Changing a minibinder against a bacterial toxin 50 domain-containing protein

The target is a bacterial toxin 50 domain-containing protein: MDRKGGETVVGHALQKHAGRNPDIWGKVKGGPDQINQMALKHLQEILDAPGEFHRVKNPRGIEFLEKKLSDGRGVRLNLDGTFKGFIDQ

The starting binder: SREEAEEVKRELSRLVDEAVRVKKTDPKRFSSLMEEMARIVAERLKGKPRREREDPLQLLKSLKKKKSREIDPADIEIWVFYVARLLAQ

Folding the sequences together gives this model.
Amino acid sequence: MDRKGGETVVGHALQKHAGRNPDIWGKVKGGPDQINQMALKHLQEILDAPGEFHRVKNPRGIEFLEKKLSDGRGVRLNLDGTFKGFIDQ
Amino acid sequence: SREEAEEVKRELSRLVDEAVRVKKTDPKRFSSLMEEMARIVAERLKGKPRREREDPLQLLKSLKKKKSREIDPADIEIWVFYVARLLAQ
């Protein structure tokens, strides 16, 4: 669901992770539309990169699909294929 | 084939870009673009085994159960990636 101010879930995820790890994600600049667009570009790059998704389980037993790149960027999906969040390190 | 996957990915990517652009302001056009993407995928999967045809259409159906304002642009990009992988096999 879009956040107030037009920032999407994927845009918010980028802003949070880039705030902690700008060396991995780059600096996030601009308004919500620019942030959303940067987030989709990162997602496309992670999806298109070599490597496969792996099924993982969190400590509560909930399963996700994860893909991590050697550059430190990664993505986590719900099992239904929807976006859950970015991962790093 | 990889060539087929790249063609479909380019074709769908244009529709995705427009769908993301109009998602907040024109829900009818957004819905129409999603239906066009479904039509393209259904046509491209003609001749594939029934399981391979049904999986991406079921994923799109599950995505569309959400209200349009609840669909994150990332979810659409992930769906396109999945279709492209099926066609590359």
């Amino acid at each position: 669901m879009d956040r107030k101010g037009g920032e999407t879930v994927v845009g918010h995820a980028l802003q949070k992770h880039a705030g902690r790890n700008p060396d991995i994600w780059g600096k996030v600049k601009g308004g919500p539309d620019q942030i959303n667009q940067m987030a989709l570009k990162h997602l496309q790059e992670i999806l298109d990169a070599p490597g496969e998704f792996h099924r993982v389980k969190n400590p509560r037993g909930i399963e996700f699909l994860e893909k991590k790149l050697s550059d430190g960027r990664g993505v986590r999906l719900n099992l239904d294929g929807t976006f859950k969040g970015f991962i790093d390190q | 084939s990889r060539e087929e996957a790249e063609e479909v990915k380019r074709e769908l990517s244009r529709l995705v870009d427009e769908a993301v652009r109009v998602k907040k302001t024109d829900p009818k056009r957004f819905s129409s673009l999603m239906e066009e993407m479904a039509r393209i995928v259904a046509e491209r999967l003609k001749g594939k085994p029934r399981r391979e045809r049904e999986d991406p259409l079921q994923l799109l159906k599950s995505l569309k159960k959400k209200k349009s304002r609840e669909i994150d642009p990332a979810d659409i990009e992930i769906w396109v990636f999945y279709v492209a992988r099926l066609l590359a096999q």

All structures and binding outcomes here are computed predictions, with no measured affinities behind them.

The starting binder is our first reference, the design each variant is built on and compared with. Its A74, in helix 4, packs against the target's V10 and F83. What does A74N do?

Result: Computed binding goes down sharply, and the variant has no reliable bound position. Asparagine is larger and polar, and probably fits badly between these hydrophobic side chains.

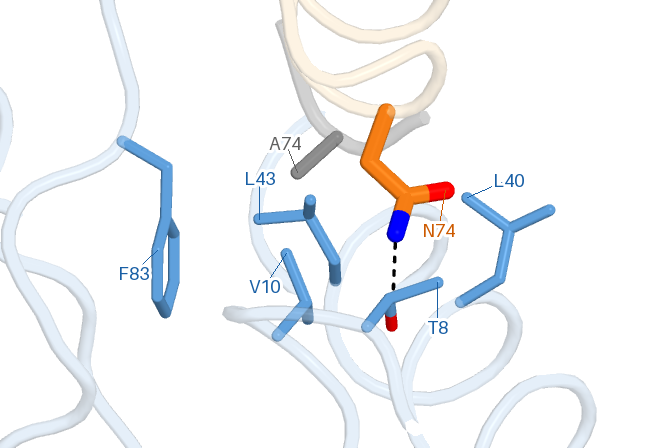
A74N with the target's T8, V10, L40, L43 and F83 in blue, the old side chain in gray and the new one in orange. Dashes in these pictures mark polar contacts in a single prediction; some don't hold up in repeat predictions, and the text doesn't count them.

The binder's D72, in the loop before helix 4, rests against the target's V9 and V10 and hydrogen-bonds to their backbone. How does D72W fare?

Result: It is a poorer predicted binder. W72 makes no lasting contact, the binder shifts, and its K23 and P73 lose the target's D2 and T8, respectively. Tryptophan likely cannot replace a compact carboxylate that accepts backbone hydrogen bonds.

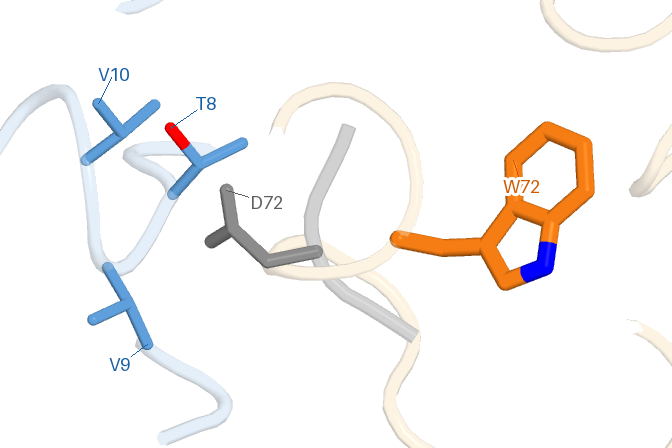
D72W beside the target's T8, V9 and V10.

In the binder's helix 3, L59 only grazes the target's D80. What follows from L59M?

Result: Computed binding is about the same. Methionine brushes the target's D80 and G81, so one marginal contact seems to replace another.

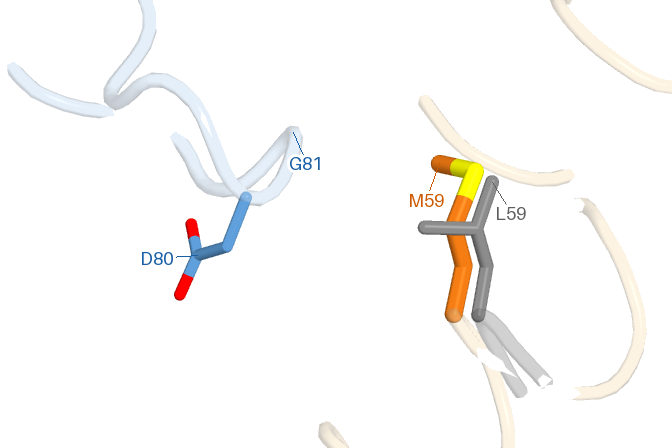
L59M with the target's D80 and G81.

The binder's P73, at the start of helix 4, lies against the target's T8 and L40. What happens with P73Y?

Result: The change is computed to be very unfavorable. Tyrosine keeps L40 but loses T8, and the binder's D72 loses its hydrogen bond to the target's V10. Proline's small, rigid ring may hold this turn in place.

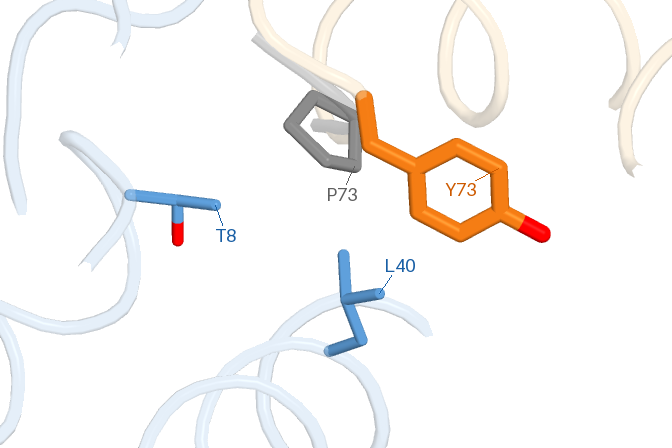
P73Y near the target's T8 and L40.

K9, in the binder's helix 1, forms a salt bridge with the target's D48. What should we expect of K9V?

Result: It is predicted to impair binding severely. Short and uncharged, valine makes no stable contact with the target, and the missing charge pair is the likely cost.

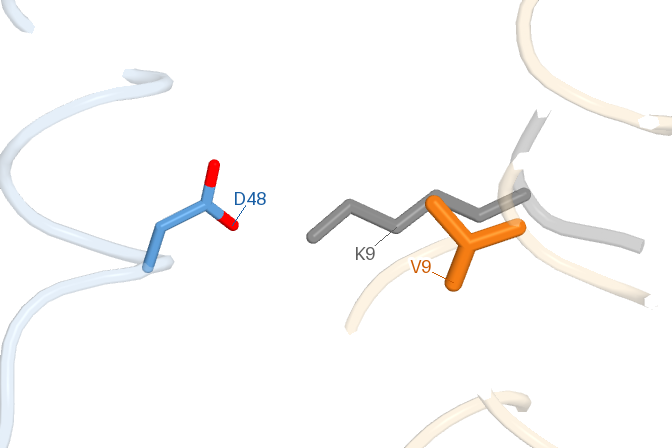
K9V and the target's D48.

Back in helix 4, the binder's D75 packs on the target's T82 and hydrogen-bonds to the backbone of F83. What is the effect of D75S?

Result: Computed binding goes down steeply, with no dependable placement on the target. Serine can form hydrogen bonds, but may be too short to make this one.

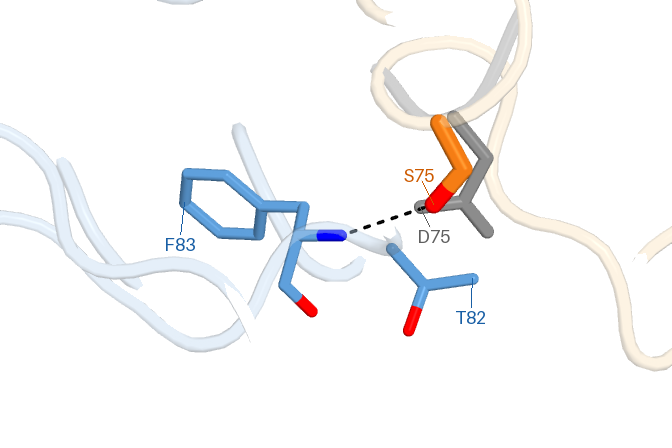
D75S with the target's T82 and F83.

And what of D75A, at the same aspartate that meets the target's T82 and F83?

Result: This too is a far poorer predicted binder, again without a trustworthy bound arrangement. The two variants suggest that the site needs aspartate's reach and carboxylate.

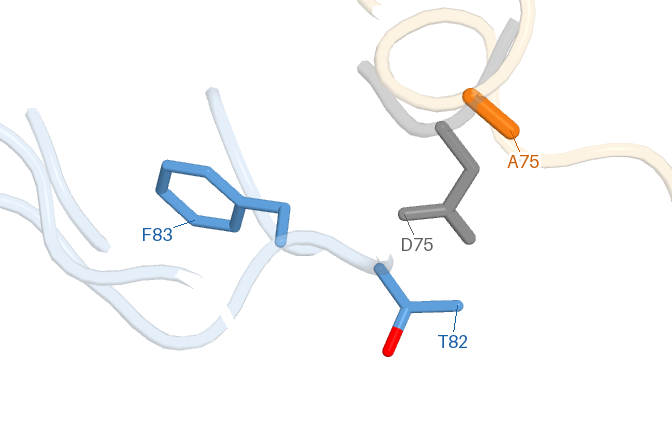
D75A with the target's T82 and F83.

Return to the binder's A74, which sits against the target's V10 and F83. How does A74M compare with the reference?

Result: It is expected to hurt greatly, and where the binder sits becomes uncertain. Polar asparagine and hydrophobic methionine fare alike, which points to size as the limit.

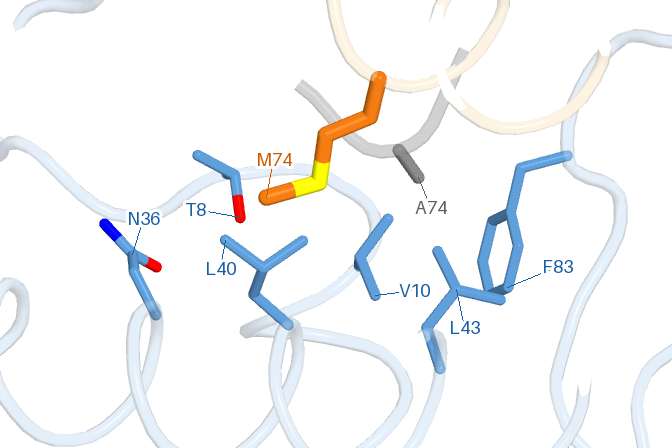
A74M among the target's T8, V10, N36, L40, L43 and F83.

The binder's E77, in helix 4, both packs against the target's Q44 and hydrogen-bonds to it. What does E77N bring?

Result: Computed binding goes down. The shorter asparagine keeps the hydrogen bond but loses the packing, suggesting that the packing matters here.

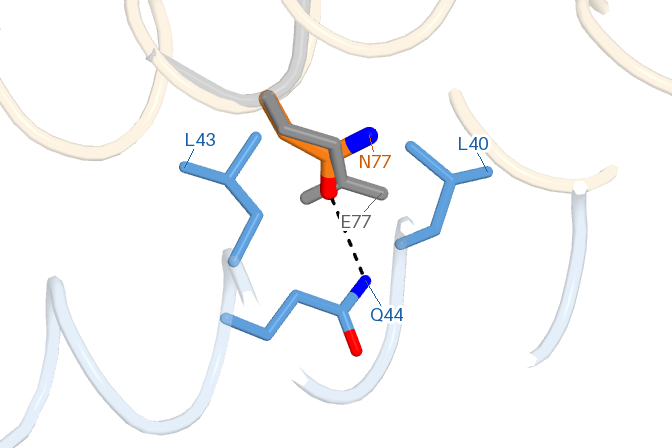
E77N beside the target's L40, L43 and Q44.

I71, in the binder's loop before helix 4, has no consistent contact with the target. What happens when I71V trims it by one carbon?

Result: The variant is a better predicted binder and becomes the reference. V71 just brushes the target's D2, and the binder's Y82 now packs on the target's G81. These contacts do not clearly explain the gain.

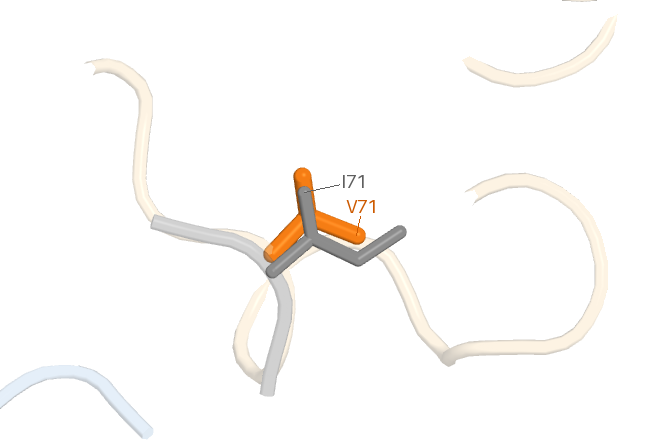
I71V, with no target residue near enough to be drawn.

The binder's E77 still packs on and hydrogen-bonds to the target's Q44. What does E77L do?

Result: It is predicted to improve binding, and joins I71V in the reference. Leucine gives up the hydrogen bond but packs against the target's L43, Q44 and L47. The binder's F81 gains the target's Q44 and D48 while losing F53, and the binder's Y82 leaves the target's G81. Taken with E77N, this suggests that covering the target helix's leucines is worth more than a hydrogen bond to its glutamine.

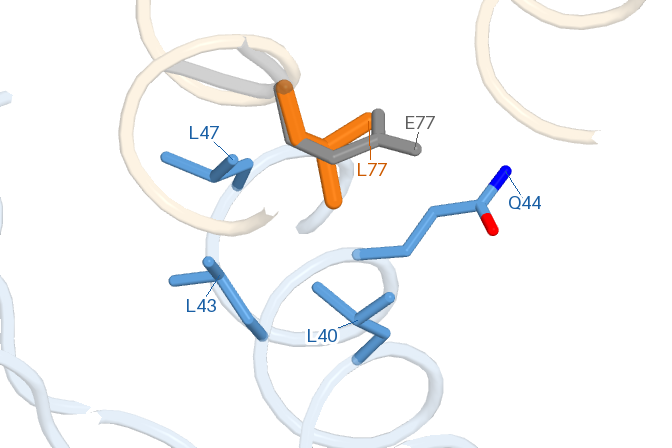
E77L with the target's L40, L43, Q44 and L47.

In this reference, the binder's L59 in helix 3 has no regular contact with the target. How does L59F turn out?

Result: Computed binding goes up, and the change is carried forward with I71V and E77L. Phenylalanine packs on the target's T82. Its broad ring apparently fills a gap that leucine and methionine leave open.

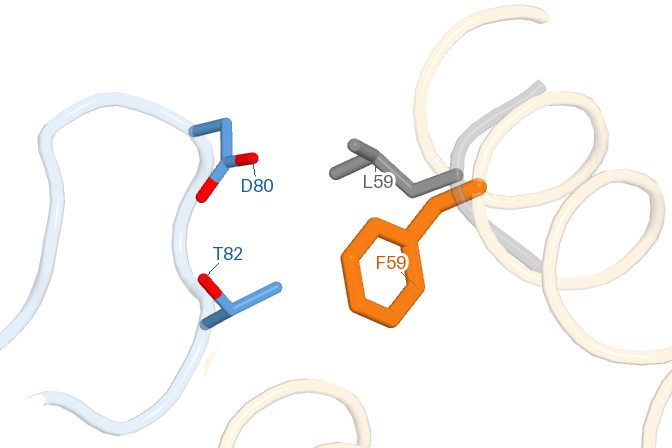
L59F near the target's D80 and T82.

K23, in the binder's helix 1, makes a salt bridge with the target's D2. What comes of K23M?

Result: The change is computed to be unfavorable. M23 has no persistent contact. Three other links in the reference also go: the binder's K24 salt bridge to the target's D33, its R69 backbone hydrogen bond to the target's D2, and its E70 packing on the target's M1. Lysine's charge may help hold the target's N-terminus against the binder.

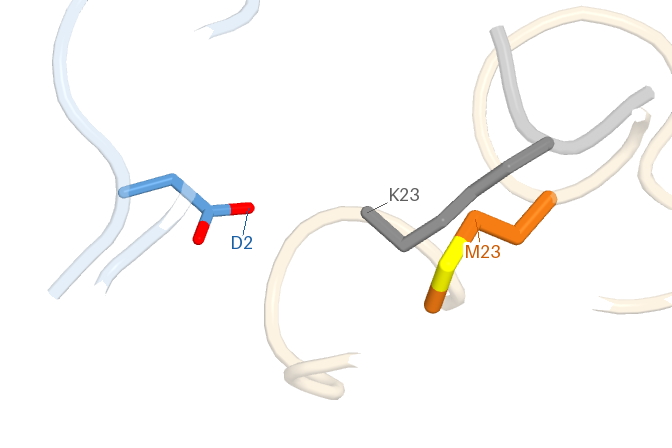
K23M and the target's D2.

Also in helix 1, the binder's V20 packs against the target's L40. What does one more carbon do, in V20I?

Result: Computed binding goes down by a wide margin. Isoleucine still touches L40, but the binder's D72 stops packing on the target's V10 and moves away from the like-charged D2. The extra bulk may displace that loop, though the contacts explain little of so large a drop.

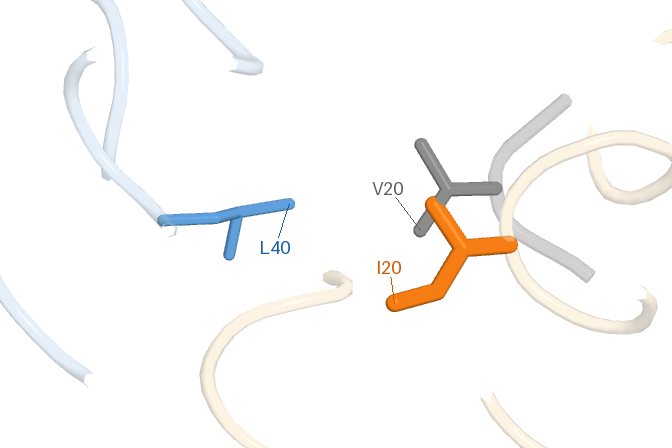
V20I with the target's L40.

The binder's D72 still packs on the target's V9 and V10 and bonds to their backbone, while lying close to the negative charge of the target's D2. What is the outcome of D72G?

Result: It is expected to hurt badly. Glycine only skims the target's M1, and the binder shifts. Its I78 gains the target's L47, but its V20, K23 and K24 lose the target's L40, D2 and D33, respectively. As with tryptophan, the lost backbone hydrogen bonds probably outweigh any relief from charge repulsion.

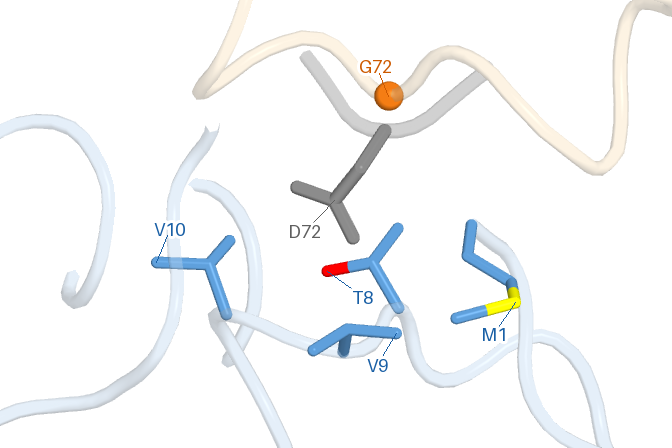
D72G beside the target's M1, T8, V9 and V10.

What happens if K23E reverses the charge of the binder lysine that pairs with the target's D2?

Result: The variant is a much poorer predicted binder. E23 keeps no contact, the binder's R69 loses its backbone bond to D2, and the binder's D72 moves away from D2 and loses its hydrogen bond to the target's V10. Repulsion from D2 would explain why glutamate costs more than neutral methionine.

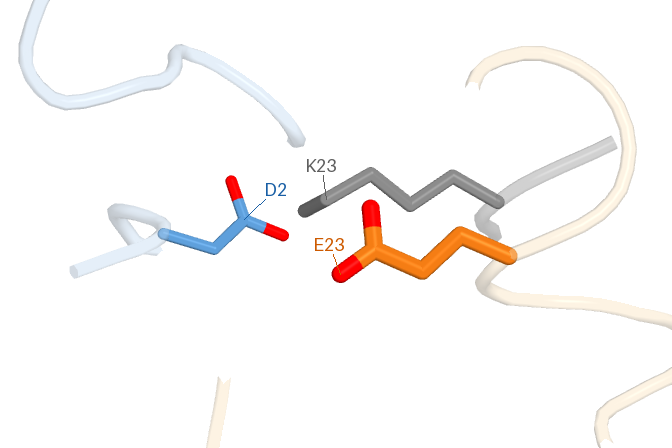
K23E and the target's D2.

The best design overall carries I71V, E77L and L59F, and is a far better predicted binder than the start, with a confidently modelled interface: SREEAEEVKRELSRLVDEAVRVKKTDPKRFSSLMEEMARIVAERLKGKPRREREDPLQFLKSLKKKKSREVDPADILIWVFYVARLLAQ

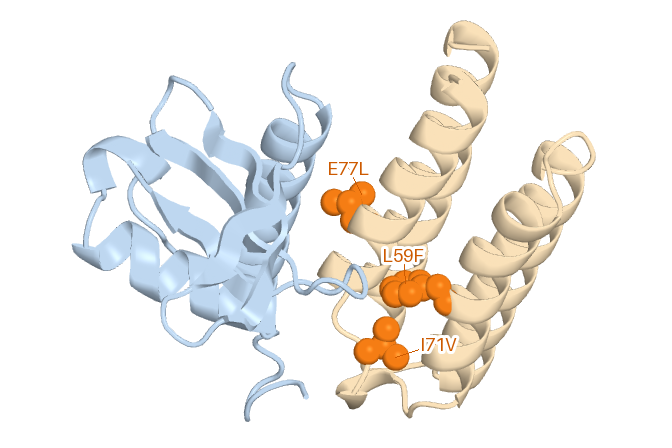
The whole final complex, with the target in pale blue, the binder in pale orange and the side chains that differ from the start as orange spheres.

So what does this target want? The predictions favor a closely fitted binder helix 4, with proline at 73, a small alanine at 74, and aspartates at 72 and 75 bonding to the target's backbone at V9, V10 and F83. They favor hydrophobic packing from leucine at binder position 77 onto the target's L43 and L47, and from an aromatic ring at 59 onto the target's T82. The binder's I78 and F81 add packing and its K24 and R85 add salt bridges, though none of these was varied.

In binder helix 1, the predictions favor positive charges at 9 and 23, facing the target's D48 and D2. Valine is preferred to isoleucine at binder positions 20 and 71. They argue against added bulk at 20, 73 or 74, replacing either backbone-binding aspartate, a short polar residue at 77, and removing or reversing the charge of those two lysines.